# Mutating a minibinder against a Cyanovirin-N domain-containing protein

The target is a Cyanovirin-N domain-containing protein from Mycosphaerellales.

Target sequence: MAGNFHGSSRNVYLDGRSTLVAECADVNGHHHRTAIDLNDCLTNTNGSLHWARGGNFAASARHIQLFDNGNGLEAELGDGRGGWKHNRINLNERISNDNGRLVML

Starting minibinder: SESYEQQAEFYENLAKRYKKRGKEQEKQAKQTGQLEAMAASYKQRYEEAEKYAKKSKMYKKLAKKASQ

Computed backbone of the complex, before any changes:
């Protein structure tokens, strides 16, 4: 699946630790401010970031930020053994713009 | 380019979404006997809901003052 939300969105930012906010174009070209909670989208599996509904990744993450103009998310993830692993993920893999609304495919 | 009223509505709807999710997670925790184990997660949802409800109230006050 490829969501490609960024190609039809502007003013992409992270509000707090996990709320992805963007202005997404609808089918008529009008932009709507919309949000999706990345805790509903991503999980930490032993220090590795993966797509999973309700994964609550931020509970074991630090230094959470967007990169590449909001195309990507990066964070350090706890590995359950006292260590922290740096992770990046392309949000376009599964985050989509559904007629002006951020959704996970 | 959003008005104060539009921003208030955005944050109100976001607060409702977080609250609904917190309630769903708490209900699931009760049904599976995991209230203590899942408390940090569903309480975090309620905390985010409260944060966004406060933001919504702030913009409602700004909208009211702008109409005076």
């Amino acid at each position: 699946m490829a969501g490609n939300f960024h190609g039809s969105s502007r003013n992409v930012y992270l509000d707090g630790r996990s709320t992805l906010v963007a202005e997404c174009a609808d089918v008529n070209g009008h932009h709507h401010r919309t949000a999706i909670d990345l805790n509903d989208c991503l999980t930490n599996t032993n220090g590795s970031l993966h797509w999973a509904r309700g994964g609550n990744f931020a509970a074991s993450a630090r230094h959470i930020q967007l990169f590449d103009n909001g195309n990507g998310l990066e964070a350090e993830l706890g590995d359950g053994r006292g260590g922290w692993k740096h992770n990046r993920i392309n949000l376009n893999e599964r985050i989509s713009n559904d007629n002006g609304r951020l959704v996970m495919l | 380019s959003e008005s104060y009223e539009q921003q208030a509505e955005f944050y109100e709807n976001l607060a409702k979404r977080y609250k609904k999710r917190g309630k769903e997670q708490e209900k699931q925790a009760k049904q599976t006997g995991q209230l203590e184990a899942m408390a940090a997660s569903y309480k975090q949802r309620y905390e985010e809901a409260e944060k966004y409800a406060k933001k919504s109230k702030m913009y409602k006050k700004l909208a009211k003052k702008a109409s005076q």

All structures and binding effects described here are computed predictions, not measurements.

## Round 1: K51->Y + Y52->F

Both mutations lie in the binder's second helix. K51 only grazes target D15 and G16, while Y52 rests against D15 and hydrogen bonds to target T19.

The variant is predicted to bind far better and becomes the parent. Y51 hydrogen bonds to target D15 and lies against D15 and G16, and F52 covers D15 and T19. Elsewhere, binder Y11 gains a hydrogen bond to D15, and binder Q25 and S41 reach target N56. Neighboring rings probably cover this patch better than a flexible lysine allows, though neither mutation is tested alone.

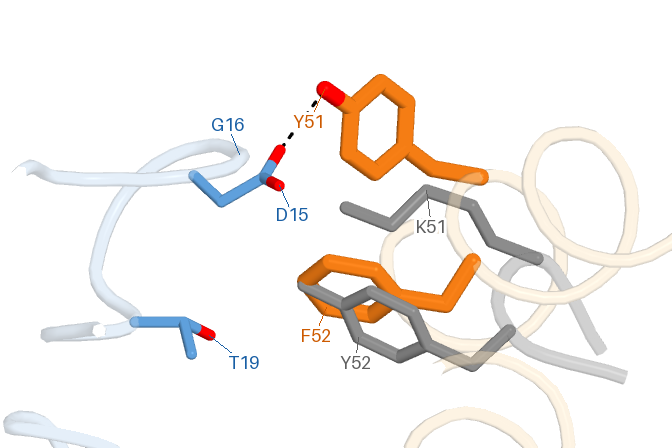
K51->Y + Y52->F beside target D15, G16 and T19, with old side chains in gray, new ones in orange and target residues in blue. The close-ups each come from a single predicted structure, whose polar contacts are dashed; the discussion ignores those that don't recur across predictions.

## Round 2: E2->R + Q44->M + E48->L

E2, in the binder's N-terminal loop, forms a salt bridge with target R33. In the second helix, Q44 touches target R17 and hydrogen bonds to N39 and the A58 backbone, while E48 contacts target G16 and R17.

Computed binding goes down, and the parent stays. The binder adopts a different pose, with R2 near the like-charged target R101, L48 on R33, and M44 just brushing Y13 and D15. Reversing a charge while removing hydrogen-bonding groups may leave too little to hold the original orientation.

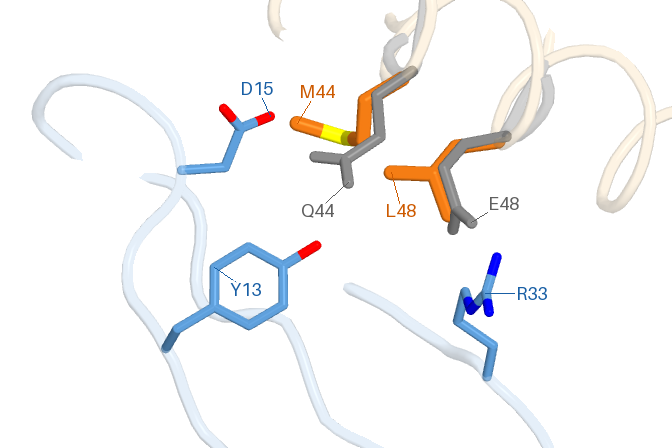
Q44->M and E48->L, with target Y13, D15 and R33.

## Round 3: E2->Q + Y18->F + R21->E

Binder E2 pairs with target R33. In the first helix, Y18 hydrogen bonds to target T19 and leans on D37, and R21 forms a salt bridge with target D40.

Predicted affinity is much lower, so the mutations are dropped. Q2 hardly reaches R33, F18 keeps D37 but has no hydroxyl for T19, and E21 sits near the acidic D37 and D40. Binder R17, Q25 and S41 also lose contacts. Turning attraction into repulsion at position 21 is a likely contributor.

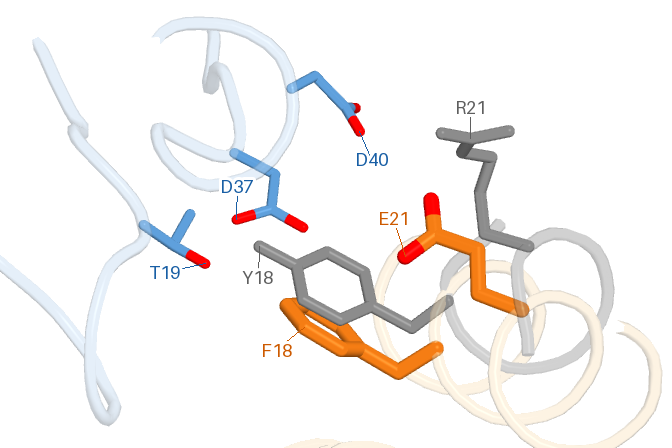
Y18->F and R21->E near target T19, D37 and D40.

## Round 4: R21->E + Q44->E + K55->Q

Binder R21 and the second helix's K55 form salt bridges with target D40 and D15, respectively. Binder Q44 contacts target R17, N39 and A58.

By the model, this variant is far less likely to bind, and the parent is kept. No reliable placement emerges. Each mutation makes the binder more negative, which probably suits these target aspartates poorly.

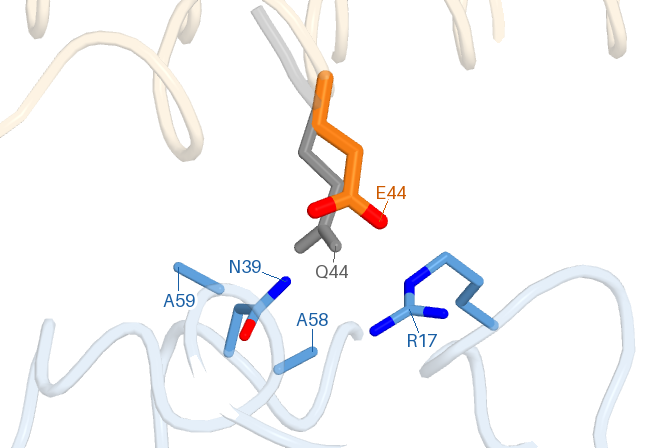
Q44->E, shown with target R17, N39, A58 and A59.

## Round 5: Q25->I + M38->F + E48->S

Q25, in the binder's first helix, hydrogen bonds to target N56. In the second helix, M38 has no lasting target contact, while E48 touches target G16 and hydrogen bonds to the R17 backbone.

Computed binding goes up, making this the new parent. None of the new side chains touches the target consistently. Binder Q44 gains a hydrogen bond to N56 and stops resting on target R17 and A58, while binder S41 loses its hydrogen bond to N56. These contacts do not explain the gain, although removing a negative charge near an acidic surface could help.

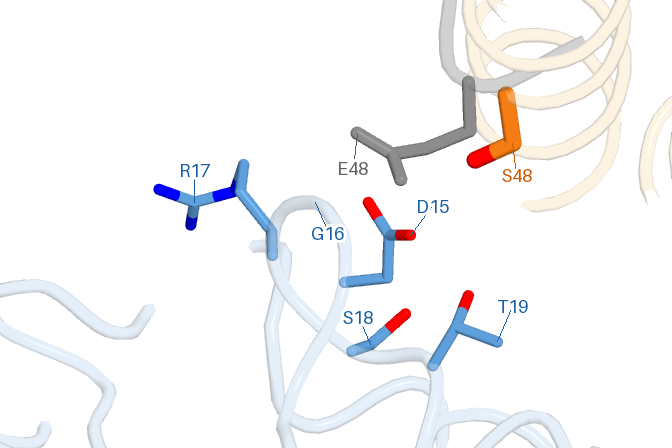
E48->S beside target D15, G16, R17, S18 and T19.

## Round 6: F10->Q + Y18->V

In the binder's first helix, F10 lies across target V21, R33 and T34, and Y18 contacts target T19 and D37.

The variant is predicted to bind much worse and is discarded. The model cannot dock it with confidence. Glutamine lacks the broad nonpolar face of phenylalanine, and valine is short and has no hydroxyl, so both contact points probably suffer.

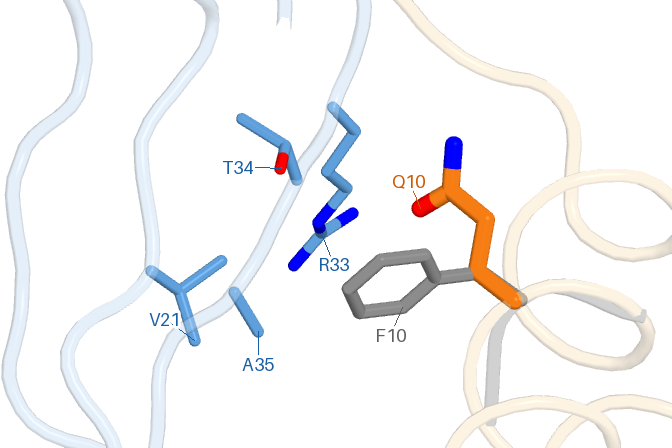
F10->Q, with target V21, R33, T34 and A35.

## Round 7: E2->F + R21->P

These mutations replace the binder's salt-bridge partners for target R33 and D40, respectively.

Predicted affinity falls sharply, leaving the parent in place. The pose shifts: F2 rests on R33, P21 meets target R101, and binder R45 loses its salt bridge with target D37. Proline removes a positive charge and lacks the backbone NH that a helix needs, so it may disturb both pairing and fold.

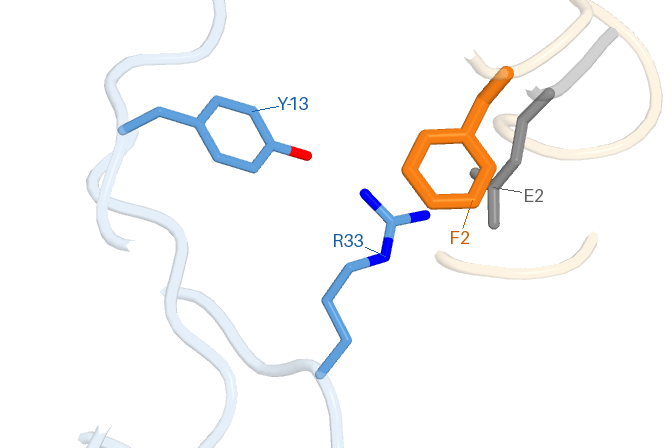
E2->F, drawn with target Y13 and R33.

## Round 8: R17->F + F52->H

Binder R17, in the first helix, hydrogen bonds to the backbone of target A35. F52, in the second, covers target D15 and T19.

Computed binding drops steeply, and neither mutation is kept. F17 only skims target D37 and D40. H52 hydrogen bonds to D15, but binder Y11 loses its own bond to that residue. Phenylalanine cannot replace arginine as a hydrogen-bond donor, and the smaller, more polar histidine may cover the patch less well.

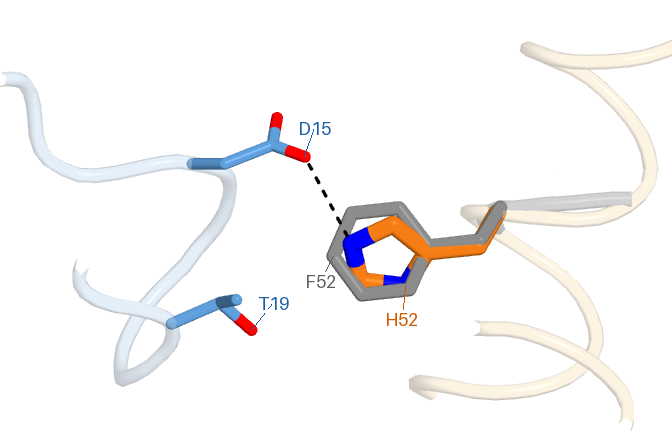
F52->H next to target D15 and T19.

## Round 9: E2->W + F38->M + Q44->N

Binder E2 pairs with target R33. F38, which here reverts to methionine, makes no consistent target contact. Q44 hydrogen bonds to target N56 and touches A59.

This variant is more likely to bind, by the model, and takes over as parent. W2 lies against target E23 and R33 and hydrogen bonds to E23. N44 keeps the bond to N56, and M38 still has no regular contact. Binder Y11 settles against target D15, while F10 leaves target T34. Tryptophan offers both a broad ring for the arginine and an NH for the glutamate, a plausible advantage, though its share of the gain is not isolated.

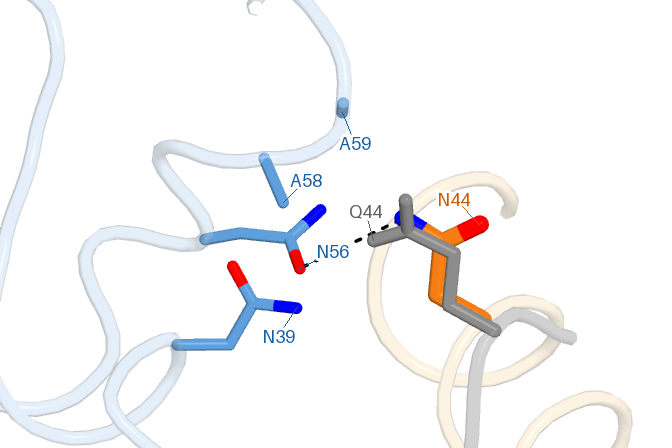
Q44->N among target N39, N56, A58 and A59.

## Round 10: W2->Y + F10->Y

In the parent, W2 engages target E23 and R33, and F10 sits on target V21 and R33.

Predicted affinity is far lower, and the parent stands. Y2 moves to target D98, R101 and V103. Y10 hydrogen bonds to target T34 and the A35 backbone and touches R101. Binder Y11 loses contacts with target Y13 and D15, and S41 leaves target N56. The new hydrogen bonds apparently fail to repay the loss of the original arrangement.

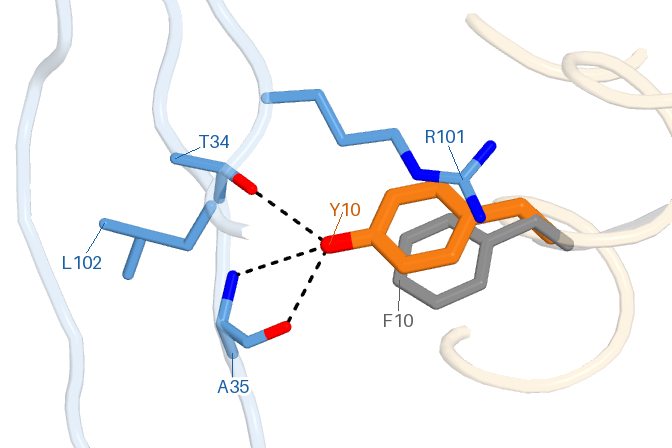
F10->Y, with target T34, A35, R101 and L102.

## Round 11: F10->L + R21->T

Both positions are in the binder's first helix, where F10 covers target V21 and R33, and R21 pairs with target D40.

The model predicts much weaker binding, so the variant is set aside. Its position on the target is uncertain. Leucine is nonpolar but lacks a flat ring, and threonine cannot form a salt bridge. Either change could account for the loss.

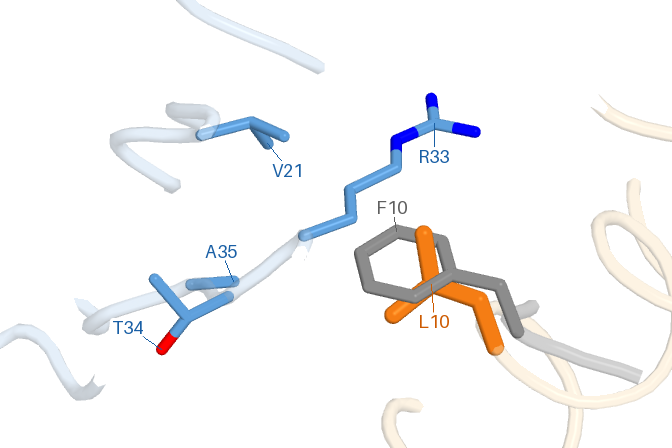
F10->L beside target V21, R33, T34 and A35.

## Round 12: F10->K + R17->K + Y51->A

Binder F10 rests on target V21 and R33, binder R17 bonds to the target A35 backbone, and Y51 engages target D15 and G16.

Computed binding goes down a long way, and the parent is retained. The model finds no trustworthy pose. Rings disappear from both helices, and a lysine at position 10 would probably face the like-charged target R33.

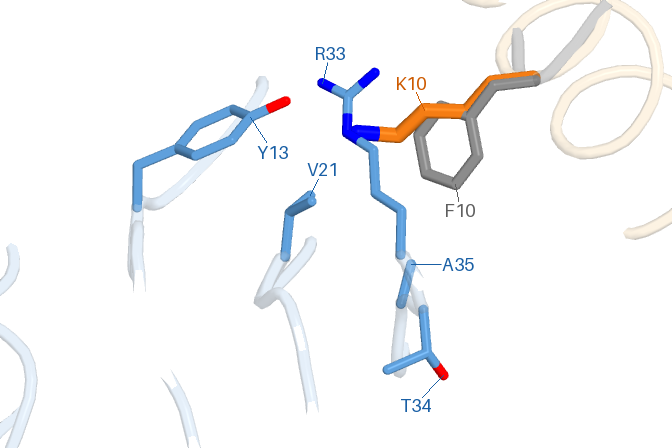
F10->K, shown with target Y13, V21, R33, T34 and A35.

## Round 13: Y11->N + F52->H

Y11, in the binder's first helix, hydrogen bonds to target Y13, D15 and R33. F52 lies against target D15 and T19.

This pair is predicted to bind far worse and is not carried forward. N11 scarcely reaches D15. H52 keeps both contacts and adds a hydrogen bond to T19, and binder F10 regains target T34. Asparagine seems too short to maintain the tyrosine's network, though histidine at position 52 also features in the decline of round 8.

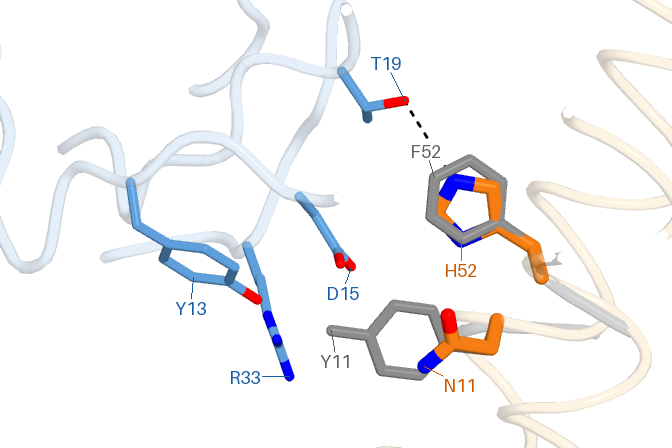
Y11->N and F52->H, with target Y13, D15, T19 and R33.

## Round 14: F10->E + F52->N + K55->D

Binder F10 contacts target V21 and R33. In the second helix, F52 covers target D15 and T19, and K55 forms a salt bridge with D15.

By the model, binding is much less likely, and the parent is unchanged. No dependable complex is predicted. Losing both rings probably reduces buried surface, and an aspartate at position 55 would be expected to repel target D15.

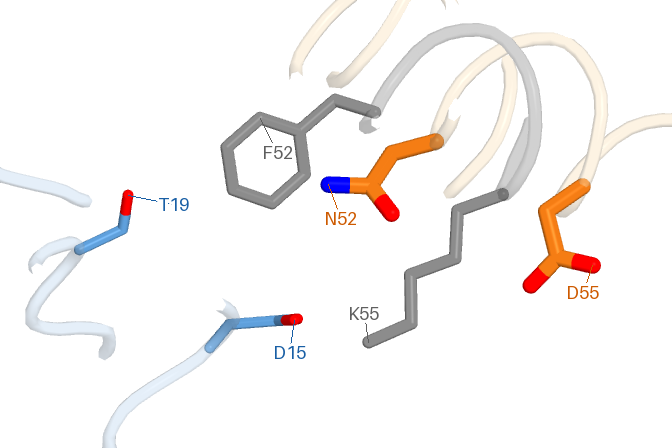
F52->N and K55->D near target D15 and T19.

## Round 15: F10->Y + R45->K + Y51->E

Binder F10 sits on target V21 and R33, and Y51 on target D15 and G16. R45, in the second helix, forms salt bridges with target D37 and D40 and hydrogen bonds to N56 and the N39 backbone.

Predicted affinity is lower, so the parent stays. K45 keeps the salt bridges but loses N39 and N56, Y10 retains only R33, and E51 makes no lasting contact. Binder Y11 lets go of target Y13, and L14 of target A35. Lysine appears to supply arginine's charge without its wider hydrogen bonding, though all three mutations may contribute.

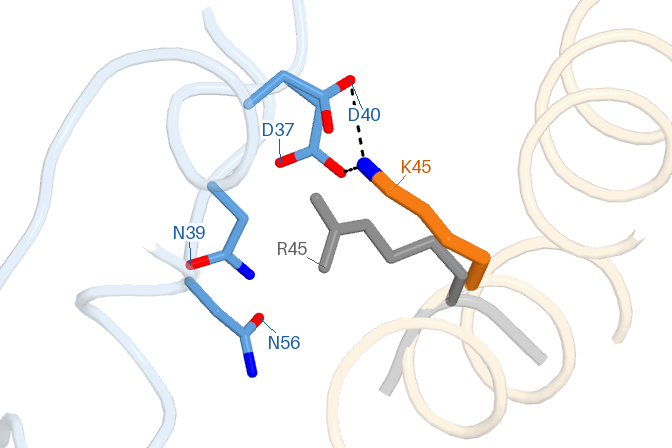
R45->K among target D37, N39, D40 and N56.

## Round 16: W2->Q + F10->S + L14->H

Binder W2 and F10 both lean on target R33, and also touch E23 and V21, respectively. L14, in the first helix, rests on target A35.

Computed binding falls heavily, and the mutations are dropped. The model cannot settle on a placement. Making all three side chains polar probably removes much of the nonpolar contact along this target strand.

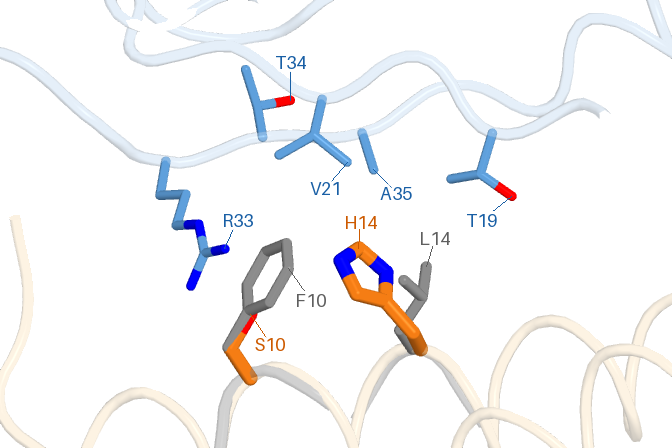
F10->S and L14->H, with target T19, V21, R33, T34 and A35.

## Round 17: L14->I + R21->Y + S41->I

In the binder's first helix, L14 touches target A35 and R21 pairs with target D40. S41, in the second helix, sits against target N56.

The variant is predicted to bind much worse, and the parent remains. Its docking is unreliable. Tyrosine gives up the charge at position 21, as does every substitution tried there, and branched isoleucines may fit poorly at the other two sites.

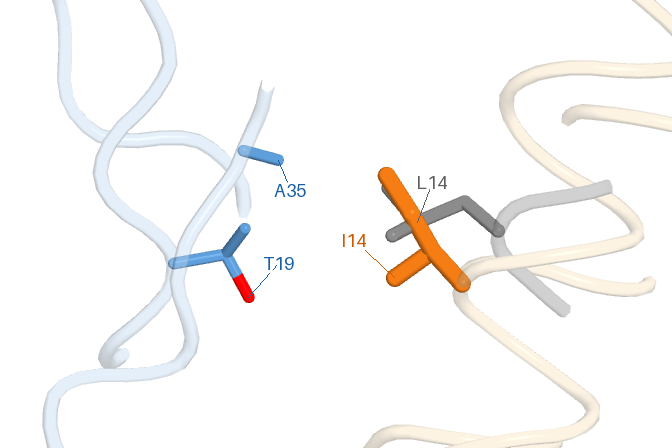
L14->I beside target T19 and A35.

## The resulting design

The best design is the parent from round 9. It carries E2->W + Q25->I + Q44->N + E48->S + K51->Y + Y52->F, has a confidently modelled interface, and is predicted to bind far better than the starting minibinder.

Final sequence: SWSYEQQAEFYENLAKRYKKRGKEIEKQAKQTGQLEAMAASYKNRYESAEYFAKKSKMYKKLAKKASQ

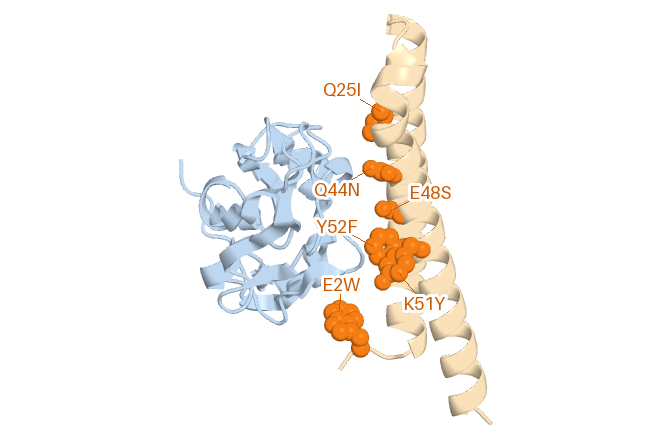
The whole final complex, with the target in pale blue, the binder in pale orange and side chains that differ from the start as orange spheres.

## What this target wants from a binder

Because mutations always come in groups, preferences at single positions are inferences.

On the target's strands, the predictions favor aromatic and nonpolar side chains. Binder W2 and F10 lie on target R33, with W2 also bonding to E23 and F10 covering V21, while L14 rests on A35. Every variant that replaces F10 is predicted to bind worse, even with tyrosine or leucine. Binder Y51 and F52 cover the patch around target D15. Tyrosines at binder positions 11 and 18 add hydroxyls that reach target Y13, D15 and R33, and target T19, respectively.

Opposite the target's aspartates, the predictions favor positive charge: binder K55 for D15, R21 for D40, and R45 for D37 and D40. Arginine also suits backbone hydrogen bonding, from binder R17 to target A35 and from R45 to N39. Small polar residues at binder positions 41 and 44 sit well beside target N56.

The predictions argue against acidic residues facing D15, D37 or D40, proline in the first helix, and trading the interface rings for smaller or more polar side chains, even when the replacement makes a new hydrogen bond.